Researcher: The binder covers a largely helical face of profilin, an actin-binding protein.
The target sequence is MSWNQYTEGIVATGKLDKAAIYSAAGDSLWAETGGFQIAQQEITTIAGGYADPSQLQAHGLHVEGKKYFLLRADDRSIYAKQDDQGIVAVKTKQAIIIAHYPSGVQAQEATAVVEKWADYLIGVGY
The starting 64-residue minibinder is QKKKKKLKAASNGSFLEDLFDLMDVYMEEHQEVAREYGGPDSPEAQEVNEEFPEDMLELIRRAQ

Folding the sequences together gives this model.
């Protein structure tokens, strides 16, 4: 599977400036765009947040050591925001797609991109 | 062919619309091949998955 090309495609939309794909448990990194350094404890907390969002609700979402305020957490989608930037983390059957959008990007456009990649992975068995 | 037709059809809208259309076409083809050749993990279905990134990167190049 060409995971690096998928993260490149996400960034090429212009709606996300960093992207990574992890196993659904958050224990294996499959691909990342350069410089998206997510700590293991950060992705582990995110991976657990789909079934039990209590840690994210209480403490926010942390990525690259920065705190984002939780906007949404359900069984598939976690969105969080810091000022005009944000994190979109969407779970599929086998993966978590996590991406960052910078200031100046509409959150709705960024989330639509990540959700579409999630739909694609689910549709092809991931 | 179907691959070439997919890429041409995807070039008729905005870049994001074209990309999403391409992804839909490849997802549908994968599912069709998976039904015909014994599942989503069959070599034939996996070949479809390996082809999508090439067309995606070409679409990105055209948008630049």
């Amino acid at each position: 599977m060409s995971w690096n090309q998928y993260t490149e495609g996400i960034v090429a939309t212009g709606k996300l400036d960093k992207a990574a794909i992890y196993s659904a448990a958050g224990d294996s990194l499959w691909a990342e765009t350069g410089g998206f350094q997510i700590a293991q404890q950060e992705i582990t907390t995110i991976a657990g947040g789909y079934a039990d969002p209590s840690q994210l609700q209480a403490h926010g979402l942390h990525v690259e050591g920065k705190k984002y305020f939780l906007l949404r957490a359900d069984d598939r989608s976690i969105y969080a925001k810091q000022d005009d930037q944000g994190i979109v983390a969407v779970k599929t059957k086998q993966a978590i797609i996590i991406a960052h959008y910078p200031s100046g990007v509409q959150a709705q456009e960024a989330t639509a991109v990540v959700e579409k990649w999630a739909d694609y992975l689910i549709g092809v068995g991931y | 062919q179907k691959k070439k037709k997919k890429l041409k059809a995807a070039s008729n809208g905005s870049f994001l619309e074209d990309l999403f259309d391409l992804m839909d076409v490849y997802m549908e083809e994968h599912q069709e091949v998976a039904r015909e050749y014994g599942g989503p993990d069959s070599p034939e279905a996996q070949e479809v998955n390996e082809e999508f990134p090439e067309d995606m990167l070409e679409l990105i190049r055209r948008a630049q």
How do they meet?

Modeller: The binder's second and third helices lie across the target's two terminal helices, around Tyr6, Trp117 and Tyr120. All structures and outcomes here come from prediction and may not reflect real binding.

Researcher: What does changing the binder's Ile60 to Asp do to affinity?

Modeller: It is predicted to reduce it. Both residues reach the target's Ala12 from the third helix, but a methyl group offers a carboxylate nothing to compensate for lost water. Ile60 stays.

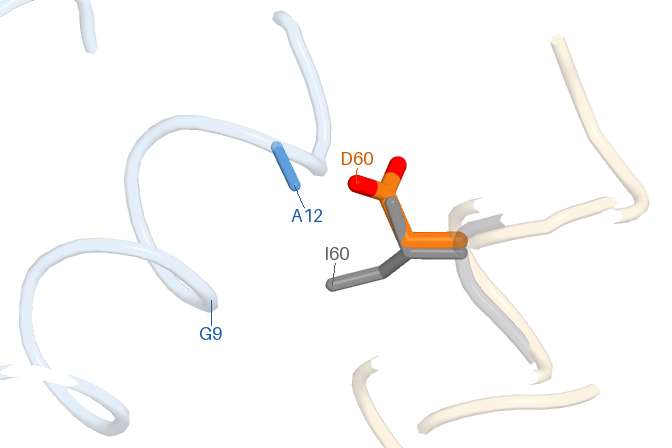
Ile60 to Asp near the target's Gly9 and Ala12, with the old side chain gray, the new one orange and target residues blue. Here and below, any dashes link polar atoms that lie close in one sampled model; some don't hold up in repeat predictions, and the text doesn't count them.

Researcher: Assess whether Asp18 to Gln damages binding.

Modeller: It doesn't; predicted binding is stable. Neither side chain on the second helix keeps hold of the target, so the charge probably matters little. Asp18 remains.

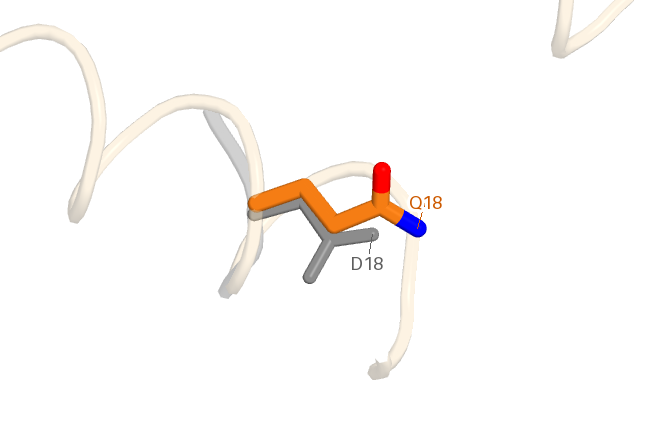
Asp18 to Gln, with no target residue close enough to draw.

Researcher: Is Met27 to Phe expected to increase affinity?

Modeller: No change is expected. The ring rests against the target's Tyr120 and Gly123, as methionine does. Elsewhere, the binder's Leu57 gains the target's Glu8 while its Met56 loses Trp117. The substitution is not kept.

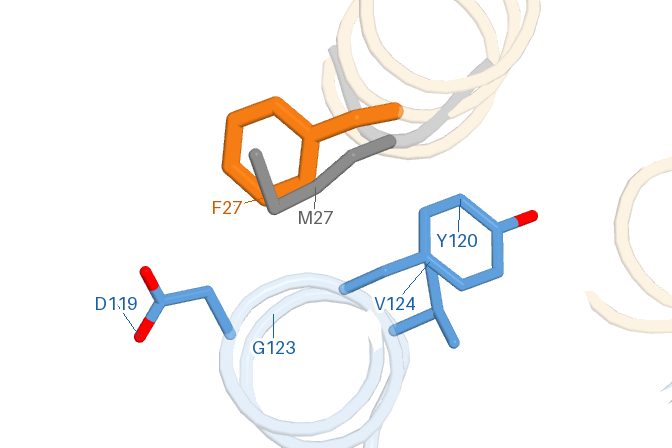
Met27 to Phe beside the target's Asp119, Tyr120, Gly123 and Val124.

Researcher: Would His30 to Phe make the binder better?

Modeller: Probably, yes, by the prediction. Both rings sit on the target's Val124 at the end of its last helix, and a wholly nonpolar one presumably suits valine better. This mutant becomes the working design.

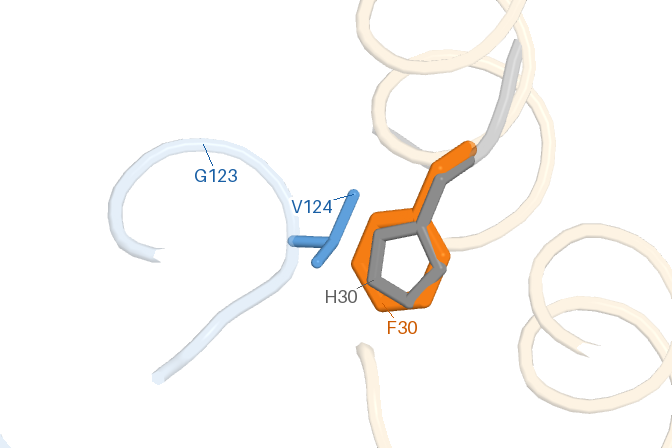
His30 to Phe beside the target's Gly123 and Val124.

Researcher: Evaluate the effect of Met27 to Arg.

Modeller: There is no discernible effect on predicted affinity. Arginine also lies along the target's Tyr120 and Gly123, its carbon stem perhaps standing in for methionine. The working design is unchanged.

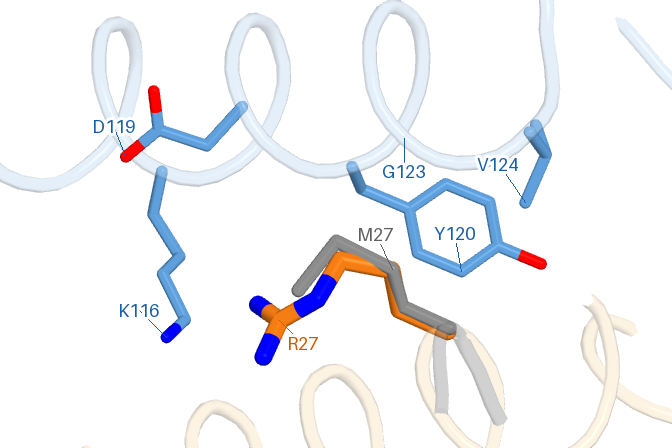
Met27 to Arg near the target's Lys116, Asp119, Tyr120, Gly123 and Val124.

Researcher: What does Phe20 to Leu do to affinity?

Modeller: It reduces it in the model. Phenylalanine spans the target's Val113 and Lys116, whereas leucine reaches only Lys116. The binder's Leu16 also loses Val113, and its Met56 loses Trp117, suggesting that the larger ring supports the surrounding packing. Phe20 stays.

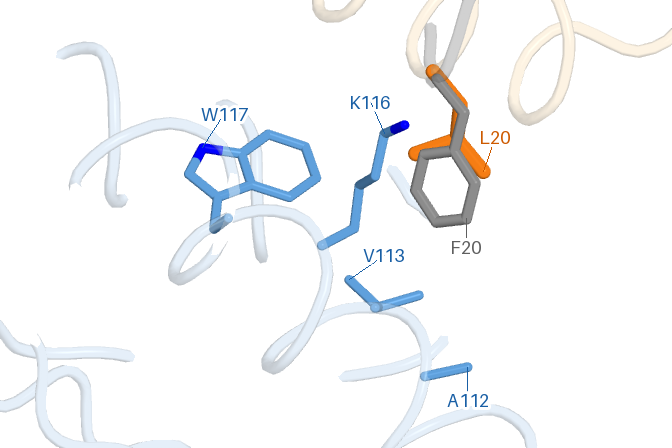
Phe20 to Leu beside the target's Ala112, Val113, Lys116 and Trp117.

Researcher: Assess whether Asn49 to Leu damages binding.

Modeller: It doesn't; predicted binding improves. In the working design, this third-helix asparagine meets the target's Met1 and Val124, and leucine does likewise. Both partners are hydrophobic and probably prefer hydrocarbon to an amide. Leu49 joins Phe30 in the working design.

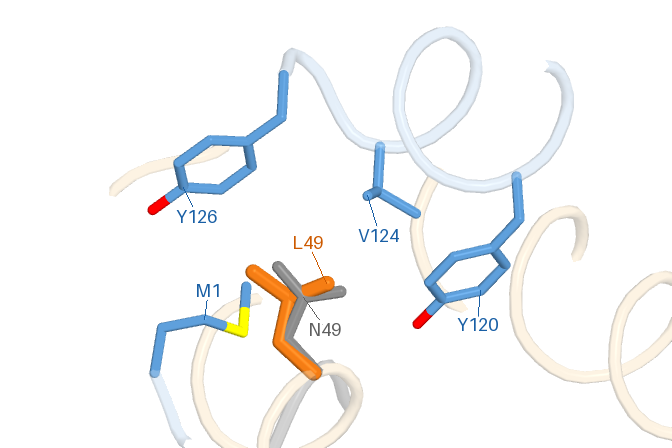
Asn49 to Leu near the target's Met1, Tyr120, Val124 and Tyr126.

Researcher: Is Met23 to His expected to increase affinity?

Modeller: No; a large decrease is expected. Methionine nestles among the target's Lys116, Trp117 and Tyr120, while the mutant cannot be placed reliably. A rigid, polar ring may fit this central site poorly. Met23 stays.

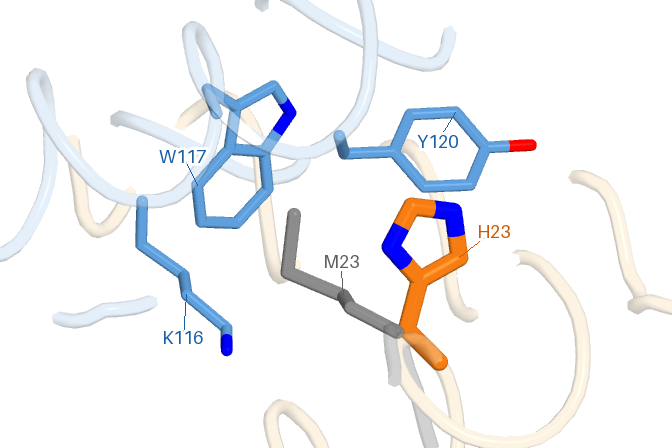
Met23 to His, laid onto the earlier design's pose, with the target's Lys116, Trp117 and Tyr120.

Researcher: Would Phe15 to Glu make the binder better?

Modeller: Probably not; the prediction looks worse. Phenylalanine only grazes the target's Thr13, and glutamate has no lasting contact. So small a loss hardly explains the result, though the ring might support the binder's own fold. Phe15 is retained.

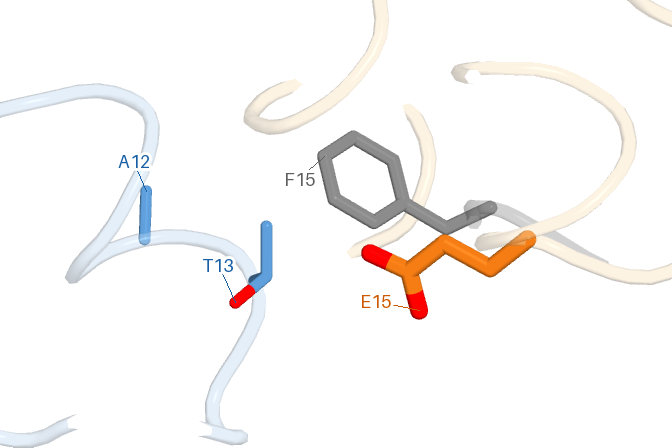
Phe15 to Glu near the target's Ala12 and Thr13.

Researcher: Evaluate the effect of Tyr26 to Ile.

Modeller: Predicted affinity decreases sharply. Tyrosine just brushes the target's Tyr120; isoleucine makes no consistent contact, and the binder sits differently. The ring may brace the helices in their binding arrangement, so Tyr26 stays.

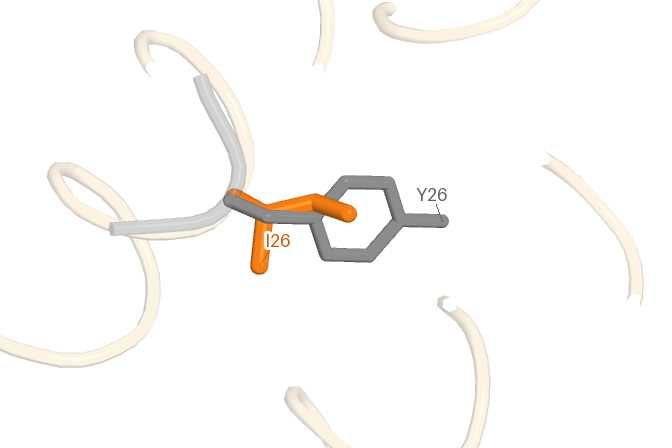
Tyr26 to Ile, with the old binder laid onto the new pose and no target residue close enough to draw.

Researcher: What does Met23 to Glu do to affinity?

Modeller: It greatly reduces it, according to the prediction. Methionine's packing against the target's Lys116, Trp117 and Tyr120 gives way to an uncertain placement. Glutamate is flexible but, like histidine, polar, which suggests the site needs a hydrophobic occupant. Methionine remains.

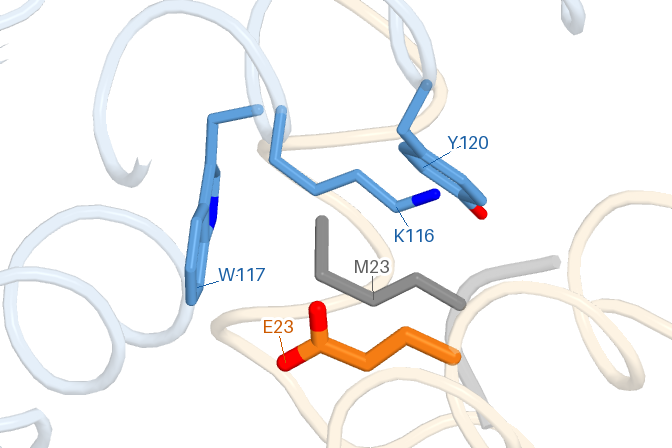
Met23 to Glu, laid onto the earlier design's pose, with the target's Lys116, Trp117 and Tyr120.

Researcher: Assess whether Phe30 to Leu damages binding.

Modeller: It does; predicted binding suffers badly. Leucine still touches the target's Val124, so the contacts don't explain the drop. Taken with histidine, it suggests that a broad, flat shape matters as well as nonpolar character. Phe30 stays.

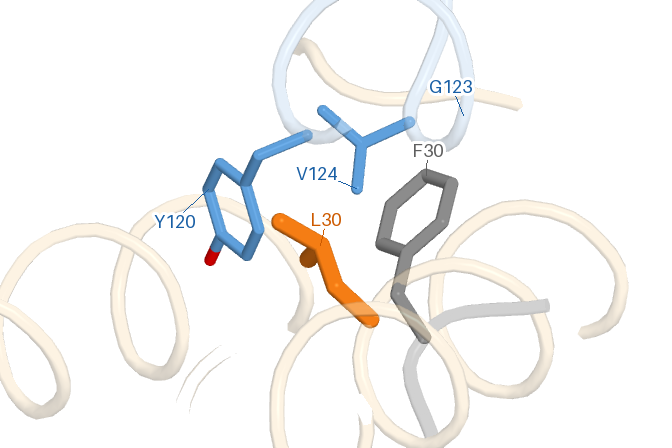
Phe30 to Leu beside the target's Tyr120, Gly123 and Val124.

Researcher: Is Phe52 to Met expected to increase affinity?

Modeller: No change is expected. Either residue bridges the target's Tyr6 and Tyr120 from the third helix, so hydrophobic bulk seems sufficient without a ring. The working design keeps Phe52.

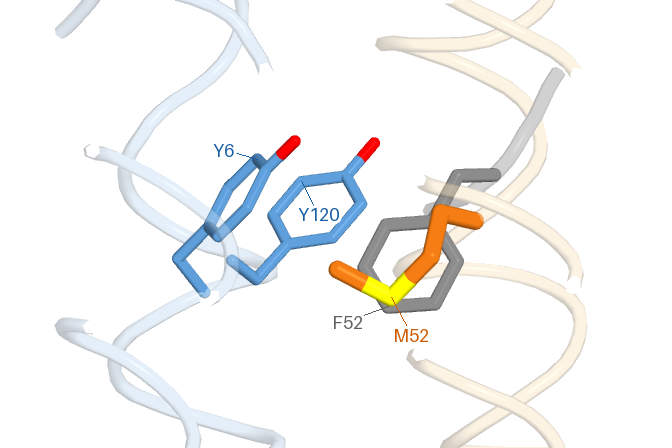
Phe52 to Met beside the target's Tyr6 and Tyr120.

Researcher: Would Leu19 to Ile make the binder better?

Modeller: Probably not; the prediction looks unchanged. Both isomers press against the target's Trp117, which apparently accepts either branching pattern. Leu19 stays.

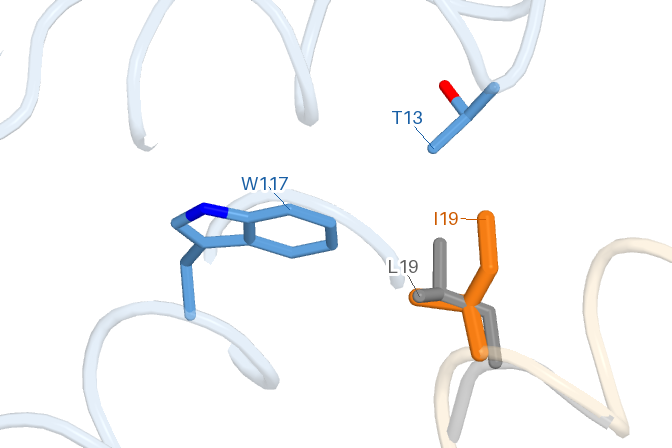
Leu19 to Ile near the target's Thr13 and Trp117.

Researcher: Evaluate the effect of Leu19 to Arg.

Modeller: Predicted affinity decreases steeply. Leucine covers the target's Trp117, but with arginine no dependable binding arrangement emerges. A long, charged side chain is probably hard to bury where compact hydrocarbons fit. The mutant is dropped.

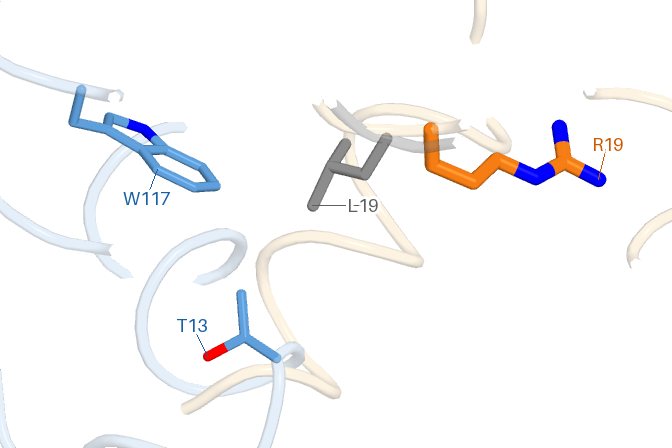
Leu19 to Arg, laid onto the earlier design's pose, with the target's Thr13 and Trp117.

Researcher: What does Met27 to Lys do to affinity?

Modeller: It is predicted to raise it. Lysine keeps methionine's contacts with the target's Tyr120 and Gly123, so these leave the gain unexplained. The target's Asp119 is nearby, but no salt bridge appears, and arginine brings the same charge without benefit. Lys27 enters the working design.

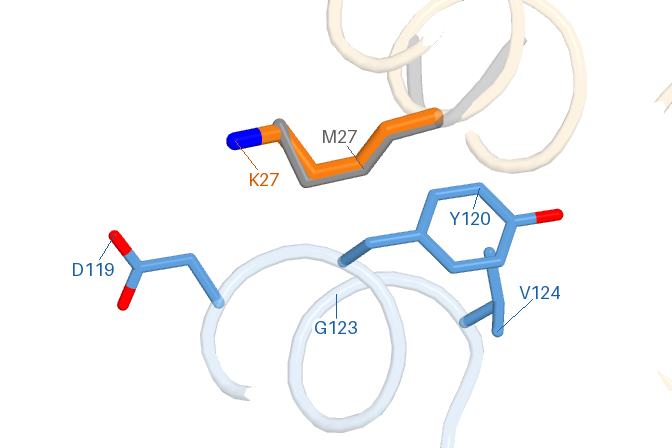
Met27 to Lys beside the target's Asp119, Tyr120, Gly123 and Val124.

Researcher: Assess whether Gly13 to Pro damages binding.

Modeller: It doesn't; modelled binding is stable. Neither residue in this binder loop engages the target steadily, and the loop seems to tolerate stiffening. Gly13 stays.

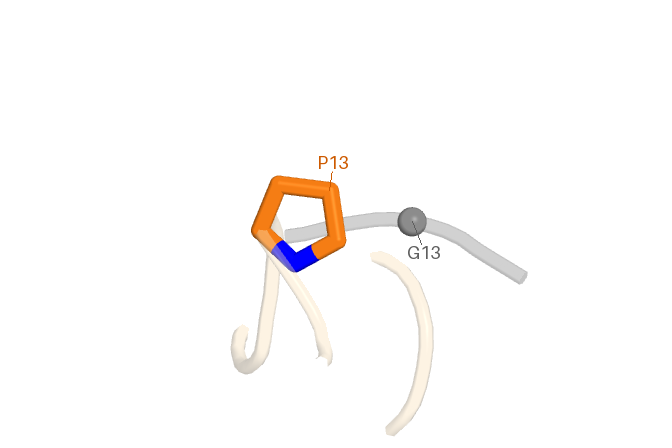
Gly13 to Pro, with the old binder laid onto the new pose and no target residue close enough to draw.

Researcher: Which design is best overall?

Modeller: The one combining His30 to Phe, Asn49 to Leu and Met27 to Lys. It is predicted to bind far better than the start, with a confidently modelled interface.
Its sequence is QKKKKKLKAASNGSFLEDLFDLMDVYKEEFQEVAREYGGPDSPEAQEVLEEFPEDMLELIRRAQ

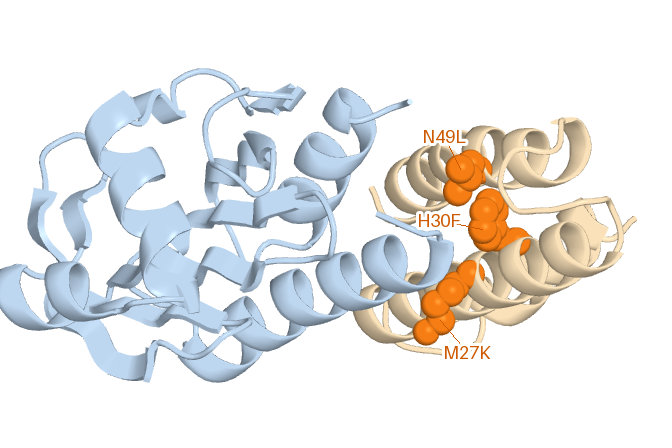
The final complex, with the target pale blue, the binder pale orange and side chains that differ from the start as orange spheres.

Researcher: What does this target want from a binder?

Modeller: The predictions favor a hydrophobic centre: binder Met23 among the target's Lys116, Trp117 and Tyr120, Leu or Ile at binder position 19 on Trp117, and Phe20 reaching Val113. On the third helix, they favor Phe or Met at 52 against the target's Tyr6 and Tyr120, and Ile60 on its Ala12. Around the target's Val124 they prefer Phe30 and Leu49, while binder position 27 is tolerant and does best with lysine.

The binder's Pro53 and Met56 also cover the target's first helix, its Asp24 forms a salt bridge with Lys116, and its Gln31 hydrogen-bonds to the Gly123 backbone, though these positions are untested.

The predictions argue against charge at binder positions 19, 23 and 60, histidine at 23, and leucine in place of the rings at 20 and 30. They also favor keeping Phe15 and Tyr26, however little these touch the target.